# Fitting a minibinder to a strand edge and a hydrophobic patch

This site on an FeS-binding protein from an Omnitrophica bacterium posed a mixed chemical problem. A strand edge offered backbone hydrogen bonds, while nonpolar side chains lay beside it between sheet and helix, bordered by polar and charged loops. A binder had to cover the greasy surface without leaving polar groups buried and unpaired.

Target sequence: MQEIKIELFIPGEFKDEPIICDMIKNFKVSMKIVEASFSTESGWAYLILSGEDDEINRVFDFLRKKGINVEVREK

Starting minibinder, 82 residues: DNELYEFLKDKFEEAFGENFTVEVEAFDYEEDPEKMEIIIRLIDIETGKEYDLEAIVKKKIEEDGAERLFKFLASVLEAMIQ

Structure prediction before any mutation:
Amino acid sequence: MQEIKIELFIPGEFKDEPIICDMIKNFKVSMKIVEASFSTESGWAYLILSGEDDEINRVFDFLRKKGINVEVREK
Amino acid sequence: DNELYEFLKDKFEEAFGENFTVEVEAFDYEEDPEKMEIIIRLIDIETGKEYDLEAIVKKKIEEDGAERLFKFLASVLEAMIQ
């Protein structure tokens, strides 16, 4: 079980599919939103994600497959 | 300058108000005057169960950014409910 801080970069052309809802439902992780910012062309979210290492890696694969860039924030 | 707050309040009431009492609050963010902390509470009318979400957001509204922000926040709340 680990807790990590991540940034998501969501493309502006992404449809209104509920990515976060799918992420929480399909993987054994929990998350807290720290900050979010959206515009027509981009989306950014700063999150705290908690779960087992393997589940977190599966979440990263899921997000990246959707075209969402995921960066781990060390602080 | 609460255009985003009013937009979010209306959208959450429209989306969840049939089954939940909806409360939306906004507070200035101490570290950045261009940001606010927004808090959404949904209270199930039948059970009284509460679901809370908070986030730091920019106050200014861009084209369809406010709609995208709403959909992002709403999807988190829906996941909590289920």
């Amino acid at each position: 079980m680990q807790e990590i801080k991540i940034e998501l970069f969501i493309p502006g052309e992404f449809k209104d599919e509920p990515i976060i809802c799918d992420m929480i439902k399909n993987f054994k992780v929990s998350m807290k939103i720290v900050e979010a910012s959206f515009s027509t062309e981009s989306g950014w979210a700063y999150l705290i994600l908690s779960g087992e290492d393997d589940e977190i890696n599966r979440v990263f694969d899921f997000l990246r497959k959707k075209g969402i860039n995921v960066e781990v924030r060390e602080k | 300058d609460n255009e985003l707050y009013e937009f979010l309040k209306d959208k959450f009431e429209e989306a969840f108000g049939e089954n939940f009492t909806v409360e939306v609050e906004a507070f200035d963010y101490e570290e950045d005057p261009e940001k606010m902390e927004i808090i959404i509470r949904l209270i199930d009318i039948e059970t009284g169960k509460e679901y809370d979400l908070e986030a730091i957001v920019k106050k200014k509204i861009e084209e369809d950014g406010a709609e995208r922000l709403f959909k992002f926040l709403a999807s988190v709340l829906e996941a909590m409910i289920q």

All structures and outcomes described here were predicted by computation, and none was measured.

At the start, the binder's third strand paired through I56 with target V34 and A36, and binder K35 formed a salt bridge with target E35. The binder's second helix laid F72 and V76 on the nonpolar surface. Each round mutated the best design so far, the incumbent.

## Round 1: L73→I

In the L73→I variant, predicted recognition of the target was intact. Either isomer only grazed target I33 from the second helix, so moving the branch point apparently mattered little. The starting design remained the incumbent.

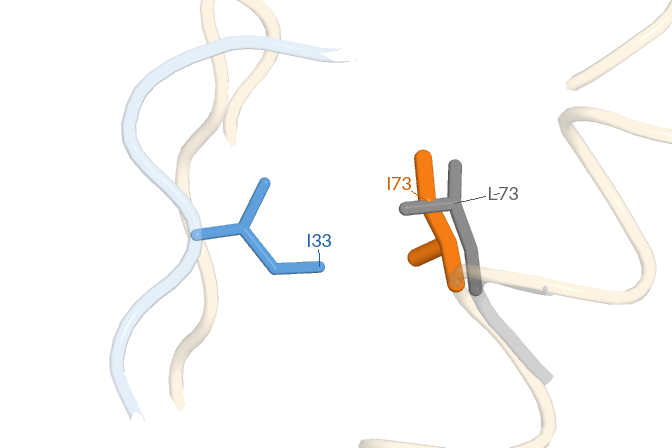
L73→I beside target I33, with the old side chain gray, the new one orange and the target blue. The close-ups each come from a single predicted structure, whose polar contacts are dashed; the text goes by what most predictions agree on, which may be fewer bonds.

## Round 2: I56→E

The binder bearing I56→E was predicted to engage the target less tightly than the incumbent did. The backbone hydrogen bonds to target V34 and A36 survived, but the side chain resting on target E35 now shared its negative charge. Repulsion was the likely cost.

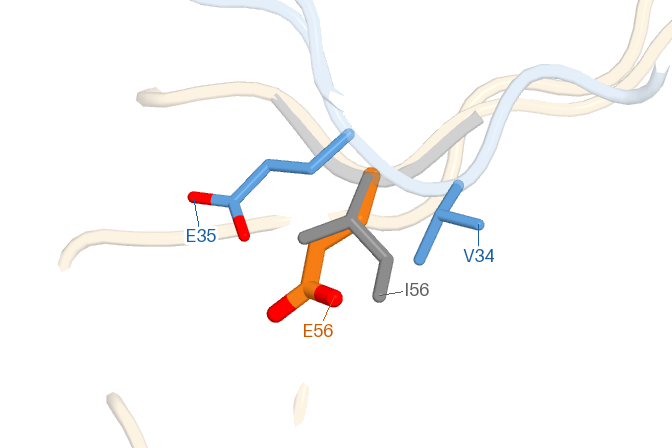
I56→E with target V34 and E35.

## Round 3: L73→Y

The computed verdict on L73→Y was reduced binding. Tyrosine pressed against target I33, which leucine had only brushed, but binder F72 lost target I10, binder V76 lost target M31, and binder R68 lost target G12. The bulky ring may have made its contact by unseating its neighbours.

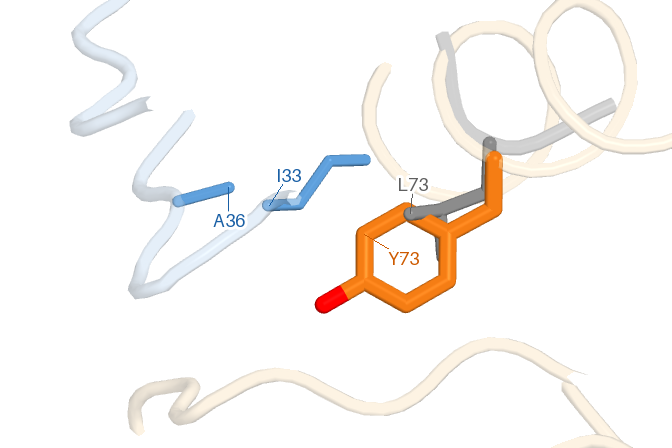
L73→Y with target I33 and A36.

## Round 4: R68→F

Once R68→F was introduced, the design became a weaker binder in the model. From the second helix, arginine had hydrogen-bonded to the backbone of target P11, S39 and S42. Phenylalanine gave up those bonds and lay against target I10, G12, K15, F38 and S42. Here the new packing apparently did not repay the polar loss.

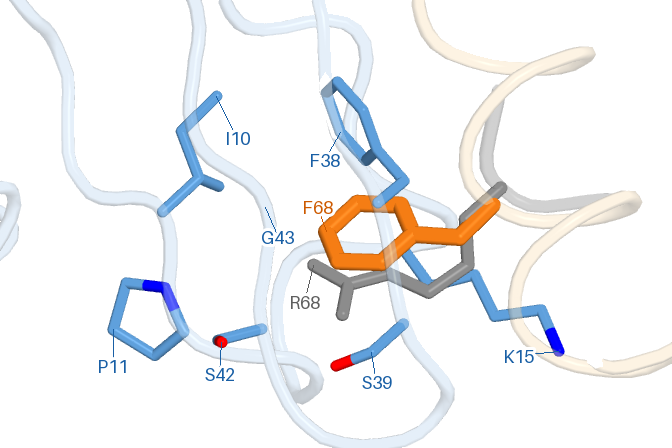
R68→F among target I10, P11, K15, F38, S39 and S42.

## Round 5: A79→G

On this prediction, A79→G made binding stronger. Alanine, late in the second helix, had rested on target C21 and I24, which glycine hardly reached. However, binder S75 gained a hydrogen bond to the backbone of target C21, and binder V76 exchanged target I33 for I24. Glycine usually costs helix stability, but removing the methyl may have let this helix settle closer. The variant became the incumbent.

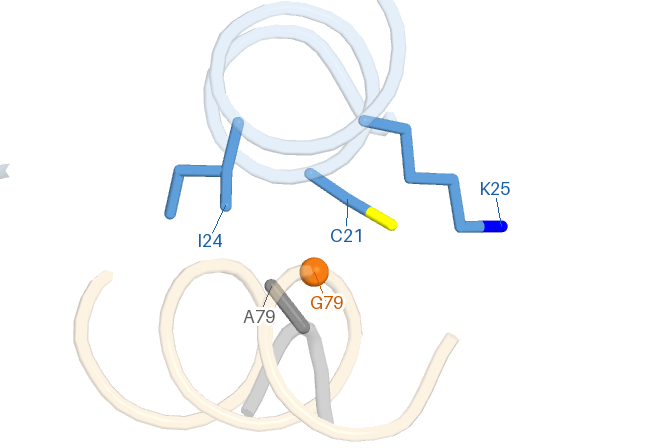
A79→G with target C21, I24 and K25.

## Round 6: D64→G + R68→F

In the D64→G + R68→F variant, modelled recognition of the target was better. Aspartate had by now only skimmed target T40, and glycine made little contact either. F68 replaced arginine's hydrogen bonds with packing against target I10, P11, G12, K15, F38, S42 and G43, while binder E62 gained a hydrogen bond to the backbone of target T40.

R68→F alone had lost in round 4, so context mattered. Glycine at 64 may have helped the ring seat, although G79 was also new since then. Both mutations were carried forward.

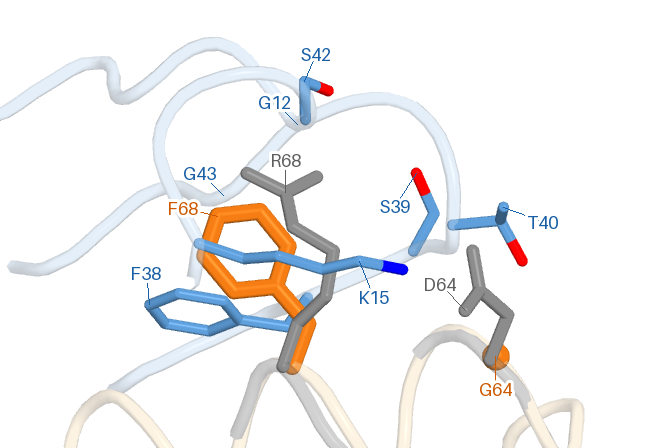
D64→G + R68→F with target G12, K15, F38, T40, S42 and G43.

## Round 7: G65→N + F68→I

The binder bearing G65→N + F68→I was expected to hold the target less tightly than the incumbent. Where glycine had made only glancing contact, asparagine hydrogen-bonded to the backbone of target T40, but binder E62 lost its bonds to that residue. Isoleucine kept target F38 and traded the ring's other partners for E13, F14, S39 and T40. Either mutation could have been responsible.

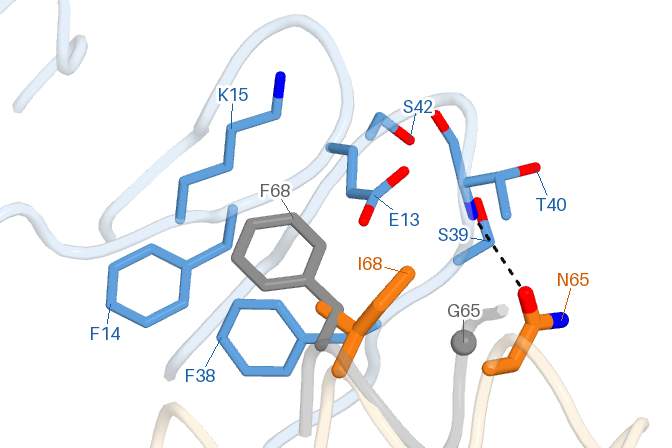
G65→N + F68→I with target E13, F14, F38, S39 and T40.

## Round 8: F72→M + V76→I

The verdict on F72→M + V76→I was sharply reduced predicted binding. F72 had spanned target I10, I20, I33, F38 and A45, whereas methionine reached only F38. I76 added target I20 and I33 to valine's contacts without rescuing the design. Losing the broad, rigid ring was the likelier cause, though neither mutation was tested alone.

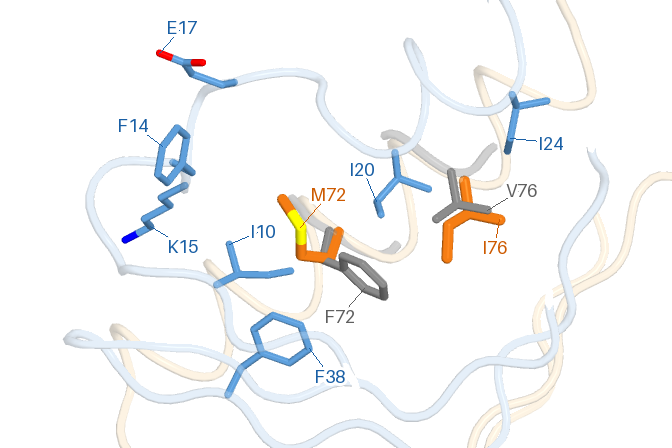
F72→M + V76→I with target I10, I20, I24 and F38.

## Round 9: G64→Y

With G64→Y in place, the design became a weaker binder by prediction. Tyrosine leaned on target T40, which glycine had scarcely met, and binder E62 lost its hydrogen bonds there. The ring seems to have displaced a more useful polar interaction.

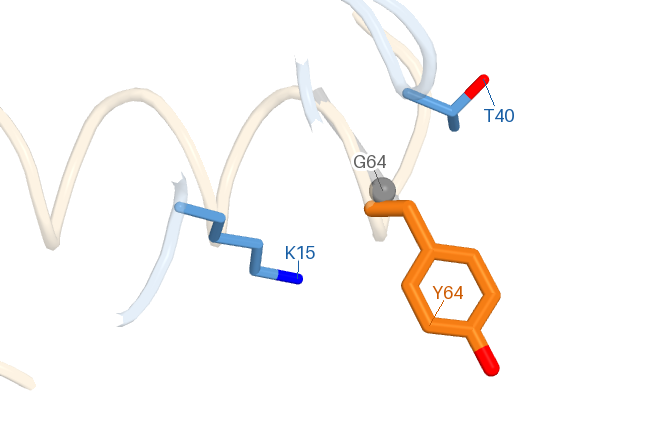
G64→Y with target K15 and T40.

## Round 10: E62→Q + G64→Y

As computed, E62→Q + G64→Y made binding weaker. Y64 again lay on target T40, while glutamine, in the loop before the second helix, found no lasting contact in place of glutamate's hydrogen bonds. A neutral amide thus did not restore the link missing in round 9.

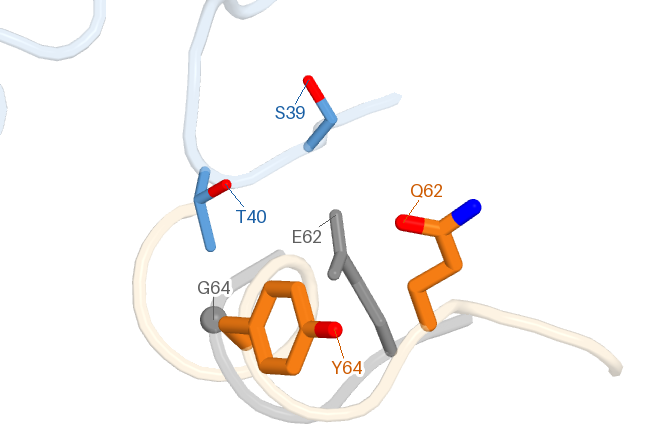
E62→Q + G64→Y with target S39 and T40.

## Round 11: G65→D + F72→D

In the G65→D + F72→D variant, predicted recognition was far poorer. The binder could not be placed reliably, leaving no new contacts to read. In the old pose, D72 would have buried a charge among target I10, I20, I33 and F38, a plausible cause. D65 might also have crowded target F38, S39 and T40.

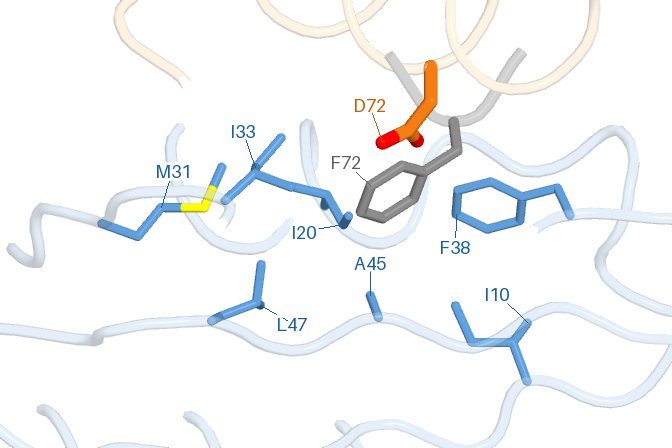
F72→D with target I10, I20, I33, F38 and A45.

## Round 12: L73→K + E78→D

The binder bearing L73→K + E78→D was modelled as engaging far less tightly than the incumbent, and in a different pose. Lysine lost leucine's light touch on target I33. D78 hydrogen-bonded to target S30, whereas glutamate had skirted C21 and K25. A charge beside the hydrophobic patch may have upset the original arrangement, but this round could not separate the mutations.

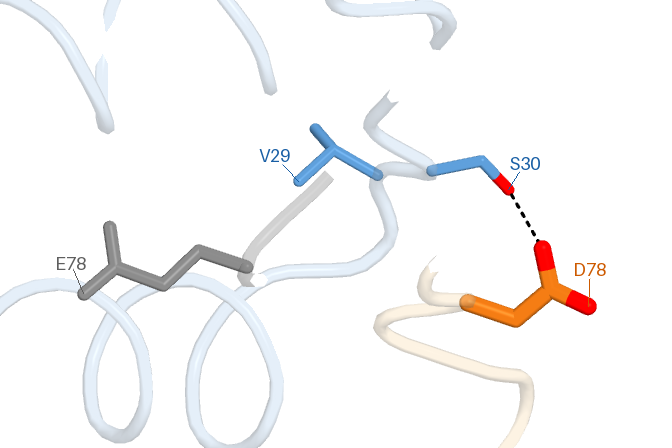
E78→D with target V29 and S30, the old binder laid onto the new pose.

## Round 13: F68→Y + L69→Y

The computed verdict on F68→Y + L69→Y was greatly reduced binding. Y68 hydrogen-bonded to the backbone of target P11 but lost I10 and G43. Y69 bonded to the backbone of target A36 and F38, where leucine had simply rested on F38. Binder E62 lost its hold on target T40. The contacts did not fully explain so large a drop, though burying hydroxyls can cost more than their bonds return.

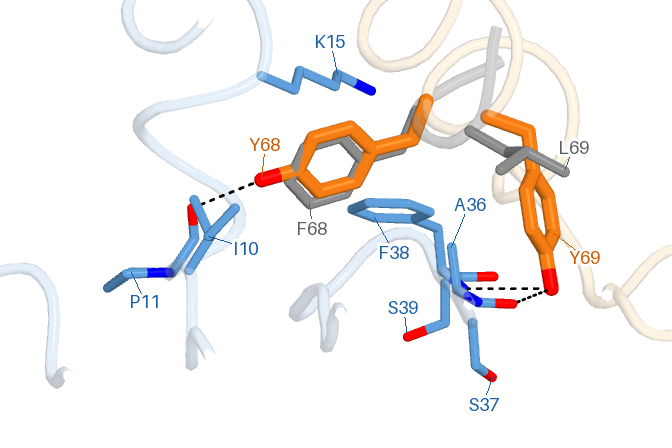
F68→Y + L69→Y with target I10, P11, A36, S37 and F38.

## Round 14: V76→P

Once V76→P was introduced, the design became a weaker binder in the prediction. Proline met target I20 instead of valine's partners, I24 and M31, and binder F68 lost target G43. Lacking a backbone NH, proline probably strained the helix, and new contacts between binder S75 and target I20 did not compensate.

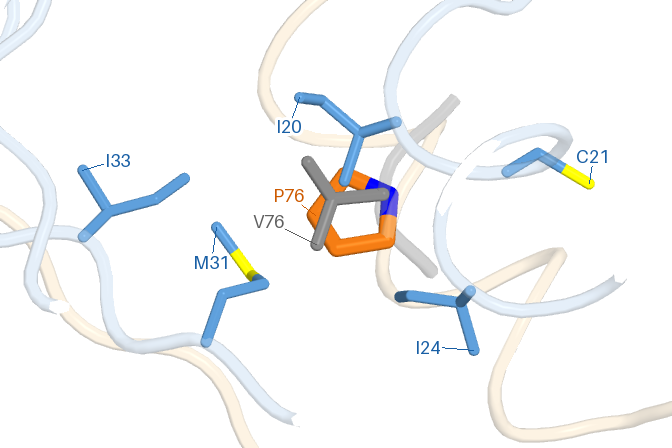
V76→P with target I20, I24 and M31.

## Round 15: E62→D + E78→D

On this prediction, E62→D + E78→D left binding about the same, and the incumbent stood. The shorter acid at 62 kept the hydrogen bonds to target T40, and position 78 still only grazed target C21 and K25. Tolerance of D78 here pointed to K73 as the likelier problem in round 12.

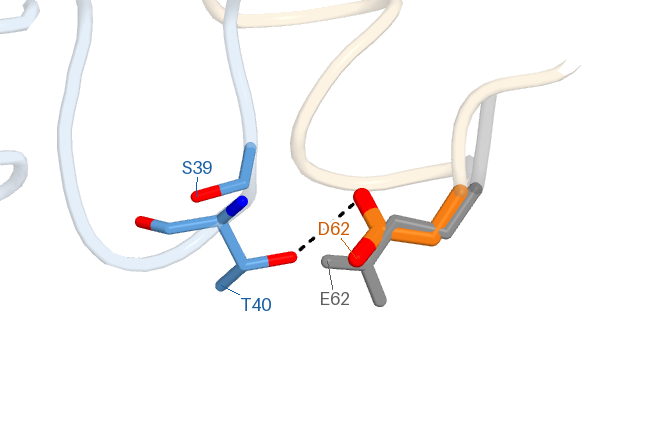
E62→D with target S39 and T40.

## Round 16: D1→S + E54→S

In the D1→S + E54→S variant, computed recognition of the target was better. Neither residue at the N-terminus made a stable target contact, and position 54, on the third strand, just brushed target I33 before and after. The contacts therefore did not explain the gain. Shedding negative charge might suit a site bearing target D16, E35 and E41, but that was conjecture. Both mutations were kept.

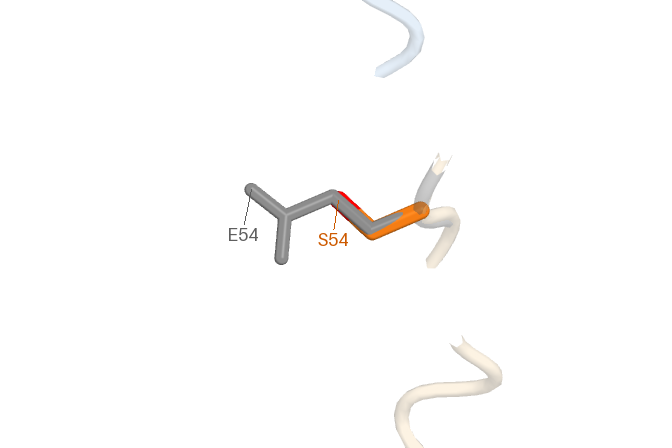
E54→S, with no target residue near enough to be drawn.

## Round 17: I56→L + M80→E

The binder bearing I56→L + M80→E was predicted to engage far less tightly than the incumbent. No dependable pose emerged. I56 had paired with target V34 and A36, and leucine favors strands less than isoleucine does. M80 had lain at the fringe of target I24, where a charge might be unwelcome. Either change could have disturbed docking or the binder's own fold.

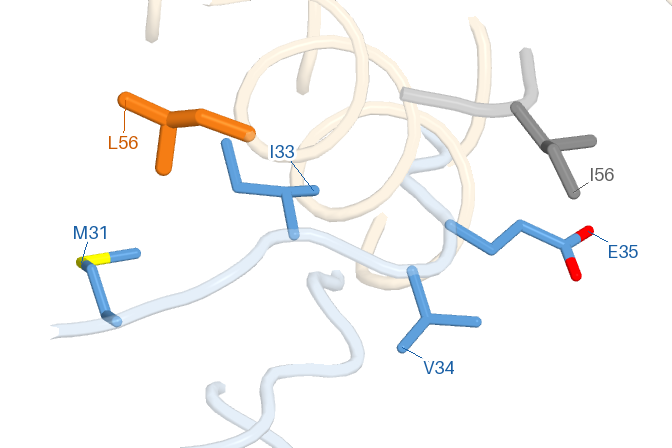
I56→L with target M31, I33, V34 and E35, the variant laid onto the earlier design's pose.

## The final design

The best design came from round 16 and carried D1→S + E54→S + D64→G + R68→F + A79→G. Its predicted binding was far better than that of the start, and its interface was modelled with confidence.

Final sequence: SNELYEFLKDKFEEAFGENFTVEVEAFDYEEDPEKMEIIIRLIDIETGKEYDLSAIVKKKIEEGGAEFLFKFLASVLEGMIQ

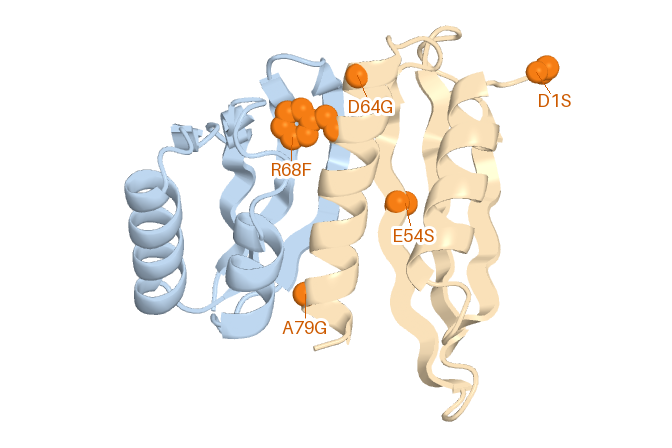
The final complex, with the target pale blue, the binder pale orange and side chains that differ from the start as orange spheres.

## What this target wants

The predictions favored a helix with a nonpolar face: F72 across the central patch, F68 between target F38 and the neighbouring loops, L69 on target F38, and V76 against target I24 and M31. Alongside it, binder I56 paired with the strand edge, and binder L53 and A55 covered target I33.

At the rim, the favored design placed an acid at 62 against target T40, S75 against the backbone of target C21, and K35 and K71 in salt bridges with target E35 and D16. Glycine was preferred at binder position 79, and at 64 in company with F68. Serines at 1 and 54 helped as a pair, and leucine or isoleucine served at 73.

The predictions disfavored an acid at binder position 56, tyrosine at 64 or 73, and proline at 76. The largest losses came from paired mutations that replaced F72, put tyrosines at 68 and 69, or included a charge at 73 or 80. Added contacts were a poor bargain when they came at the expense of F72's packing or the hydrogen bonds to target T40.